The starting design is a 63-residue minibinder that lays two helices against a largely helical face of its target, a nucleotidyltransferase domain-containing protein from the DPANN group. All structures and binding effects here are computed estimates that experiments would have to confirm.

Target: MNLDRNVDRLVNQLKRDKSVLAVYLFGSHGTRRETPLSDVDICVFTKTTTKSDILNIKSFGSDKFDISLFDTLPIYLKSEVFKGKPLFVRDRYFIAEKFAQSFRQYQDFKKYERGFWDAARKKALA

Starting design: MLSKEEYKEILDEMFDELLEIQIQFLGKYEEAIAKGDYEKEEKIEILIMMIEEVKKRIKKLKQ

The two are predicted to dock like this:
């Protein structure tokens, strides 16, 4: 396992903030087809949603690091975060609760989407 | 002989492994949805929910 030194520095800066409960690396990175401006996708899990804390966490972003807060991601990206690599985990129970919450959200999304298409199909057949 | 600290460590390891299994099942769940395999989708959903109950039990044992 060979982590980018800049990623290690970012993680060390982020974990100084006690509200940061985990940091994940997600998305595609380091592929042979990456562009010269490819961003490293970083997801931060936090207990707080205050504007000042959010702005502080995002301030560690740069041209290279795209920092997202887990709770602000659309549902399909939340599942991609969990499939990523945990770089730092302070509270395993918080992360597990976020998994459970996001799975319930995904179930609800699929029910809504399926209901929409079923109604559209029924209308077409009438 | 299993000390209190060893017991807690084993529970933490079990909890982490169960979450990793749920994440693997999430991937299979998404594949089943994309393929329209409703039977597989439902079975995987049940498995994820069963594991969630075990994780809740482990958390309670540590309190």
């Amino acid at each position: 396992m060979n982590l980018d030194r800049n990623v290690d520095r970012l993680v060390n800066q982020l974990k100084r903030d006690k509200s940061v409960l985990a940091v994940y690396l997600f998305g595609s990175h380091g592929t042979r087809r990456e562009t010269p401006l490819s961003d490293v996708d970083i997801c931060v899990f936090t207990k707080t949603t205050t504007k000042s804390d959010i702005l502080n966490i995002k301030s560690f972003g740069s041209d290279k690091f795209d920092i997202s807060l887990f709770d602000t991601l659309p549902i399909y990206l939340k599942s991609e975060v969990f499939k990523g690599k945990p770089l730092f985990v302070r509270d395993r129970y918080f992360i597990a609760e976020k998994f459970a919450q996001s799975f319930r959200q995904y179930q609800d999304f699929k029910k809504y989407e399926r209901g929409f298409w079923d109604a559209a199909r029924k209308k077409a057949l009438a | 002989m299993l000390s209190k600290e060893e017991y807690k460590e084993i529970l933490d390891e079990m909890f982490d492994e169960l979450l990793e299994i749920q994440i693997q099942f999430l991937g299979k769940y998404e594949e089943a949805i994309a393929k329209g395999d409703y039977e597989k989708e439902e079975k995987i959903e049940i498995l994820i929910m069963m594991i969630e109950e075990v994780k809740k039990r482990i958390k309670k044992l540590k309190q």

The binder's first helix runs from the target's R92 and Y93, past F99 and F103, to Y106 and K110. The second lies alongside, reaching from R114 back to Y93. From here on, substitutions are always in the binder, and the residues they contact belong to the target.

## Mutant 1: D12N

D12N is predicted to bind far worse than the starting design, our first running best. D12 forms a salt bridge with R92 and a hydrogen bond to Y93. Asparagine keeps the shape but drops the charge, which may be why the model finds no convincing placement for this mutant.

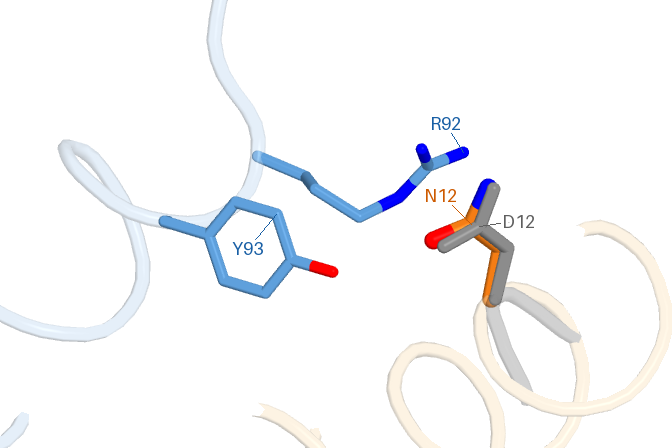
D12N overlaid on the earlier pose beside R92 and Y93, with the old side chain gray, the new one orange and target residues blue. The close-ups each come from a single predicted structure, whose polar contacts are dashed; the description keeps to bonds found in a majority of the models.

## Mutant 2: F15L

With F15L, binding is much less likely, by the model. F15 rests against R92, Y93 and A96, and the mutant has no reliable pose. Leucine is still hydrophobic, but probably cannot cover this patch as a broad ring does.

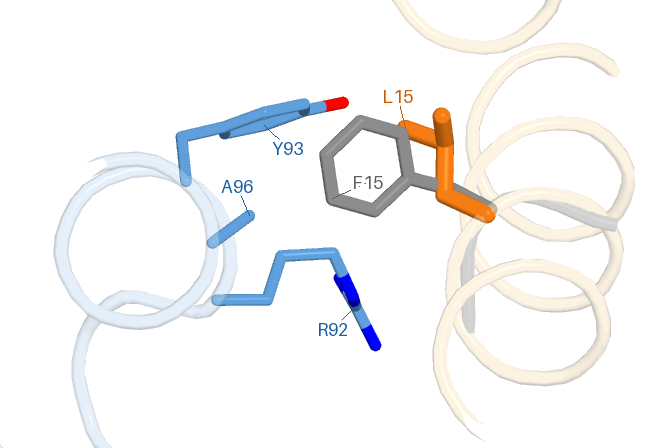
F15L overlaid on the earlier pose, with R92, Y93 and A96.

## Mutant 3: D12N, F15M, Y38F

Combining D12N, F15M and Y38F gives far worse predicted binding. The mutant gives up the charge and the ring beside R92, plus the hydroxyl of Y38, which lies against R114. No clear pose emerges, but D12N does that alone, so we learn little about the other two.

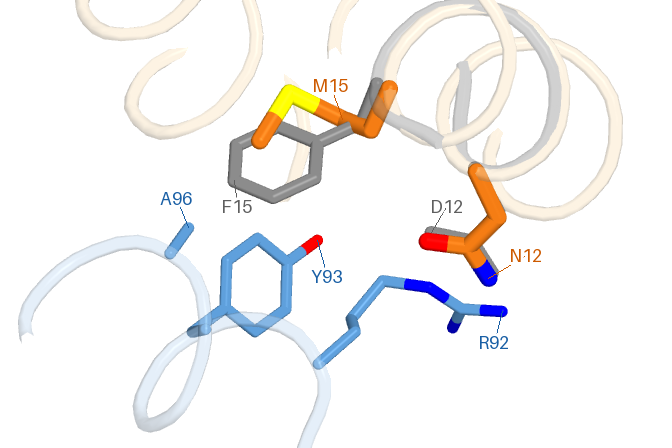
F15M and D12N overlaid on the earlier pose, near R92, Y93 and A96.

## Mutant 4: D12E, Q22N, Y38R

The D12E, Q22N and Y38R mutant is much less likely to bind, by the model, which cannot place it with confidence. It lengthens the acid at R92, shortens a side chain resting on F99, and puts a positive charge where tyrosine met R114. Any of these could be responsible.

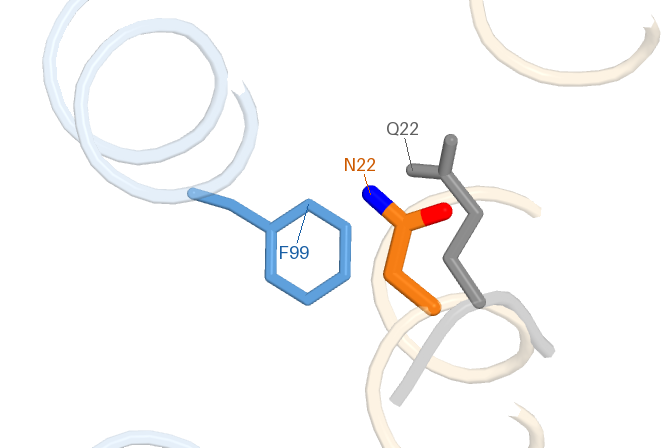
Q22N overlaid on the earlier pose, next to F99.

## Mutant 5: E41R

E41R is predicted to bind worse. A salt bridge to R114 becomes a pair of neighboring positive charges, so attraction has presumably turned into repulsion.

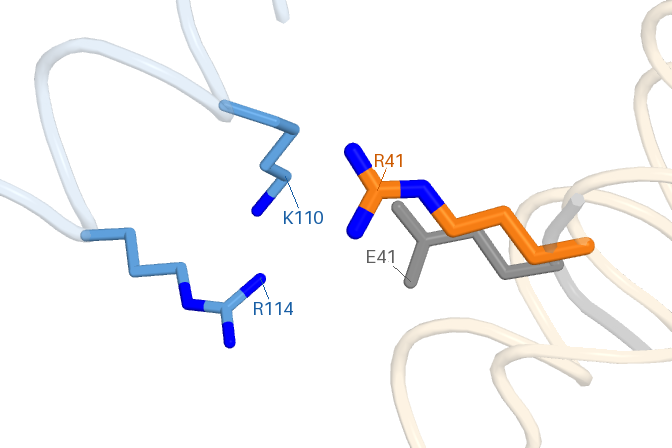
E41R with the target's K110 and R114.

## Mutant 6: K55Y

K55Y leaves predicted binding about the same. Tyrosine packs against A96, which lysine only grazed, and the binder's E52 gains a salt bridge to R104. However, L19 loses its contact with F99, so gains and losses may cancel. The substitution is not kept.

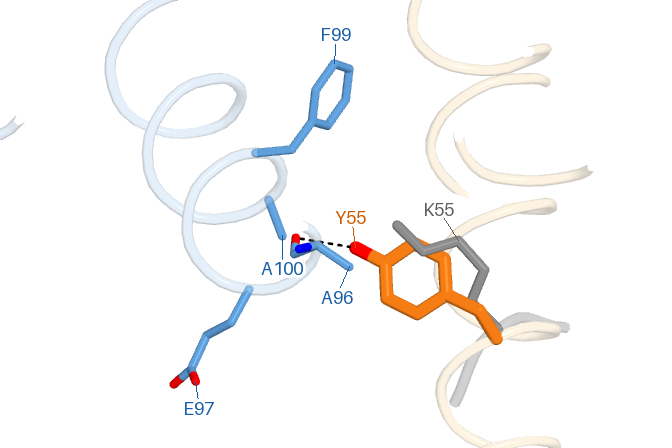
K55Y with A96, E97, F99 and A100.

## Mutant 7: I23L, L26F, I33E

Together, I23L, L26F and I33E are predicted to bind far worse. All three original residues make hydrophobic contacts: I23 with F82, K83 and F99, L26 with S79, F99 and F103, and I33 with Y106 and K110. Reshaping two and charging the third may spoil the fit, but without a trustworthy pose their effects cannot be separated.

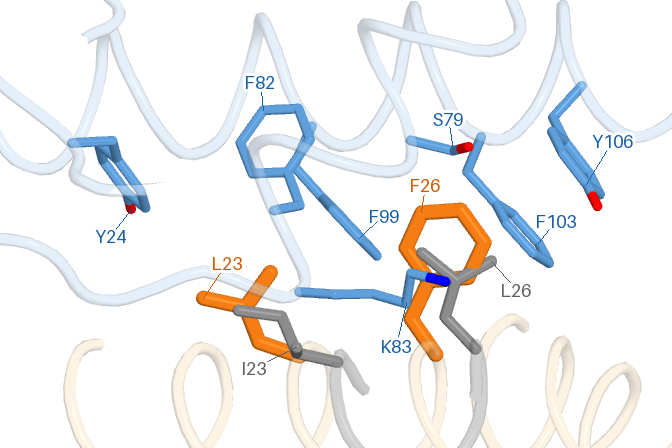
L26F and I23L among Y24, S79, F82, K83, F99, F103 and Y106.

## Mutant 8: D16N, E30D, K62R

D16N, E30D and K62R make little difference to predicted binding and are not carried forward. D30 keeps the salt bridge to K83 and trades a hydrogen bond with S79 for one with Y106, while R62 packs on Y93. Both N16 and the unchanged D12 lose their salt bridges to R92. New packing by D12, L19 and L26 may compensate, which suggests that lost charge is not the whole explanation for D12N.

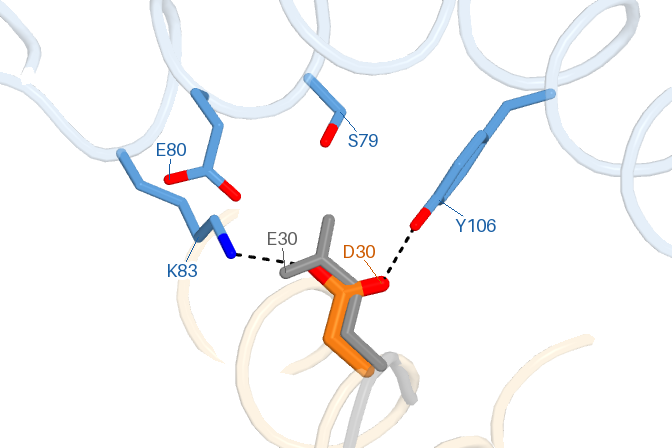
E30D with S79, E80, K83 and Y106.

## Mutant 9: L19V

By the model, L19V is far less likely to bind. L19 packs against F99, and the mutant settles into no dependable pose. Valine is shorter and branches next to the backbone, so it may fall short of that ring.

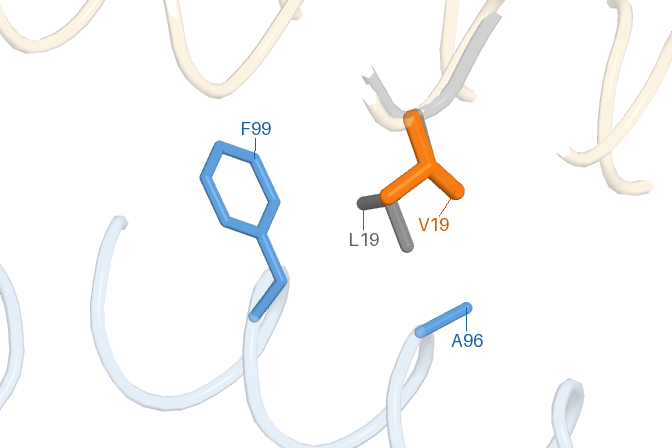
L19V overlaid on the earlier pose, with A96 and F99.

## Mutant 10: F15H

Predicted binding is far worse with F15H, and the pose is uncertain. Histidine offers R92, Y93 and A96 a ring, but a smaller and more polar one. Taken with F15L, this suggests that the patch needs both size and hydrophobicity.

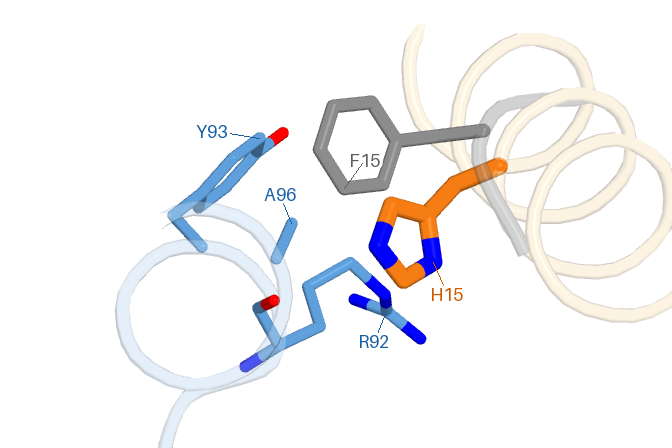
F15H overlaid on the earlier pose, beside R92, Y93 and A96.

## Mutant 11: E30L, I33V, E45K

The mutant carrying E30L, I33V and E45K is predicted to bind much worse. L30 still meets Y106 but loses the polar links to S79 and K83, V33 hardly reaches Y106 and K110, and K45 loses the hydrogen bond to Q107. The whole binder shifts, and no single substitution can be blamed.

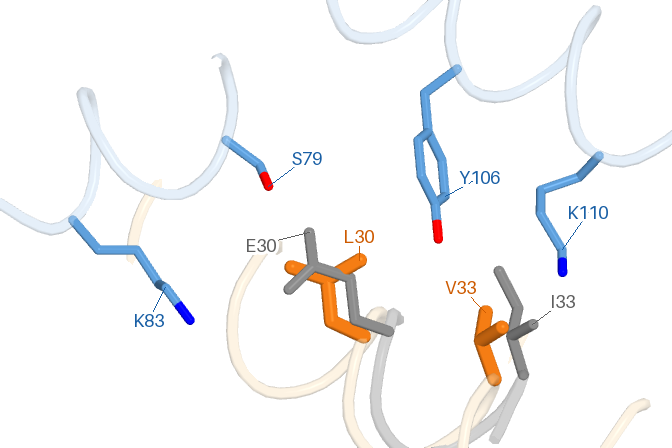
E30L and I33V with S79, K83, Y106 and K110.

## Mutant 12: G27N

G27N makes binding less likely, by the model. Glycine only brushes K83, whereas asparagine packs against it and forms a hydrogen bond. These added contacts do not explain the decline.

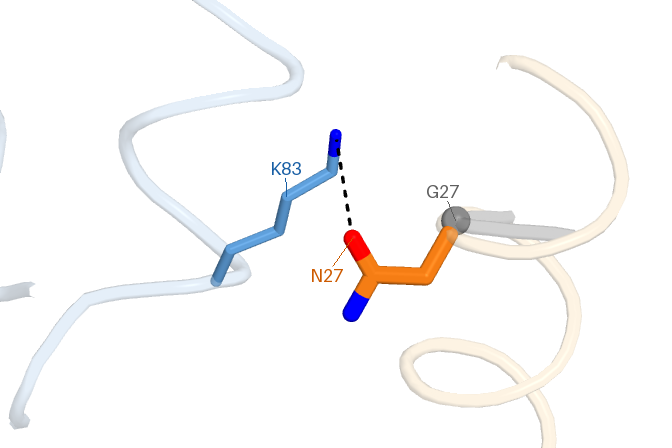
G27N next to the target's K83.

## Mutant 13: K62H

K62H is predicted to bind better and becomes the running best. K62 hydrogen-bonds to Y93 but holds a positive charge near R92. Histidine is mostly neutral and here touches Y93 only lightly, so the gain may come from relieving repulsion. The binder's E52 also no longer sits close to the like-charged E97.

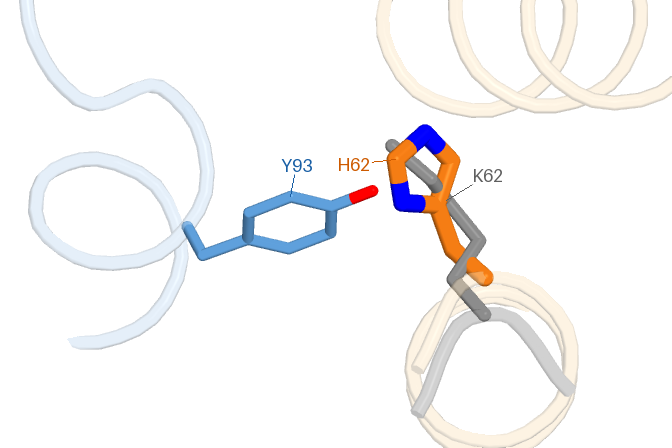
K62H beside the target's Y93.

## Mutant 14: L26R

Added to the new running best, L26R is predicted to bind far worse. Arginine keeps leucine's contacts with S79 and F103, reaches F99, and hydrogen-bonds to S102. The likely cost is burying a charge among aromatic rings with no acidic partner.

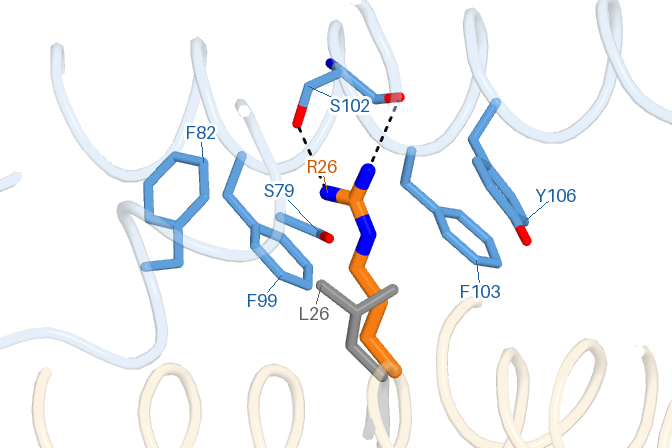
L26R among S79, F82, F99, S102, F103 and Y106.

## Mutant 15: L19I

L19I is much less likely to bind, by the model. Isoleucine loses leucine's packing on F99 and merely skims A96, while the binder's I23 also comes off F99. Isoleucine is the same size as leucine but branches early, like valine, so shape and reach seem to matter here.

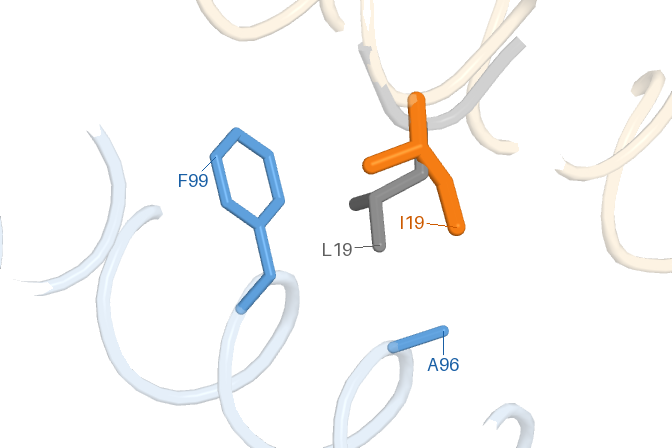
L19I with A96 and F99.

## Mutant 16: L19F, E30L, K55L

With L19F, E30L and K55L, the design is predicted to bind better, and all three join K62H in the running best. F19 extends beyond F99 to F82, I95 and A96. L30 stays on Y106, giving up the links to S79 and K83 but also a like charge near E80, and L55 only grazes A96. Elsewhere, I48 gains F99, and E52 meets A100 and pairs with R104. The wider packing of F19 is a plausible cause, though no mutant isolates it.

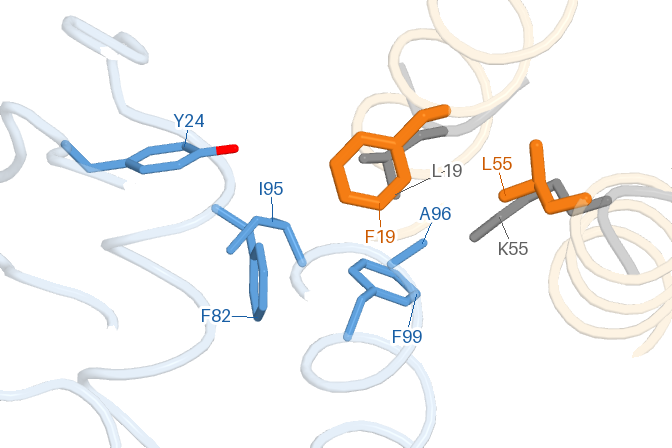
L19F and K55L with Y24, F82, I95, A96 and F99.

## Mutant 17: M50E

Predicted binding is essentially unchanged by M50E. Neither side chain makes lasting contact with the target, which probably explains the indifference. The running best keeps methionine.

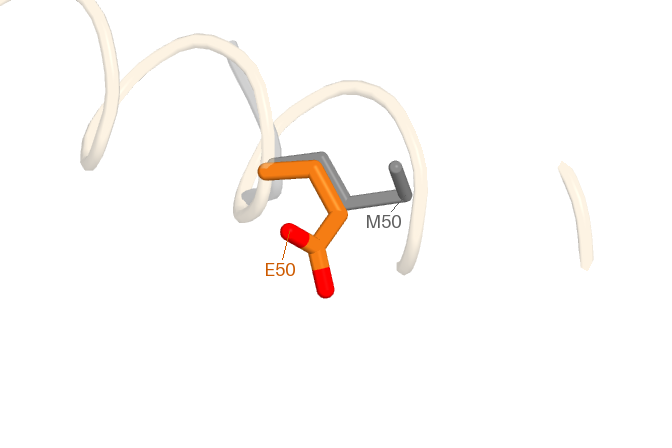
M50E, with no target residue close enough to draw.

## What the predictions favor

The best design overall is mutant 16, carrying L19F, E30L, K55L and K62H. It is predicted to bind far better than the starting design, with a confidently modelled interface.

Final design: MLSKEEYKEILDEMFDELFEIQIQFLGKYLEAIAKGDYEKEEKIEILIMMIEEVLKRIKKLHQ

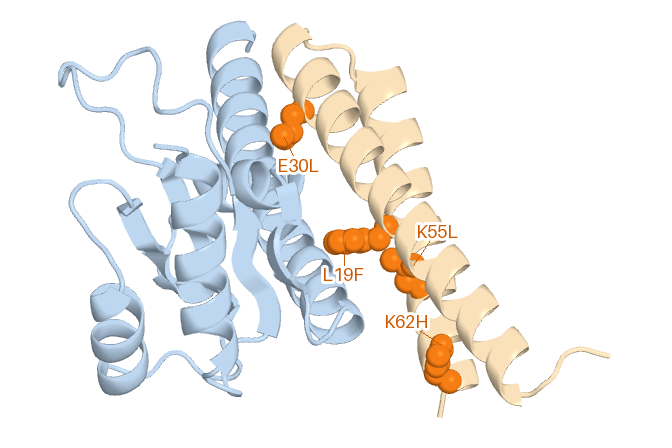
The final complex, with the target pale blue, the binder pale orange and side chains that differ from the start as orange spheres.

The predictions favor a hydrophobic stripe along the binder's first helix. Position 15 does best with phenylalanine against R92, Y93 and A96. Position 19 suits a side chain that reaches F99, leucine or, in the best design, phenylalanine. I23, L26, Y29, L30 and I33 continue the stripe from F82 to Y106, supported by I48 on the second helix.

Around it, the target's positive charges are best met with acids: D12 and D16 at R92, E41 and E45 at K110, E41 also at R114, and E52 at R104. Of these, only D12 and E41 were changed alone. Near R92 and Y93, position 62 prefers histidine to lysine.

The predictions argue against smaller side chains at 15, valine or isoleucine at 19, asparagine at 12 or 27, and arginine at 26 or 41. An extra hydrogen bond is not enough reason to keep a substitution, since shape and charge also have to suit the surrounding surface.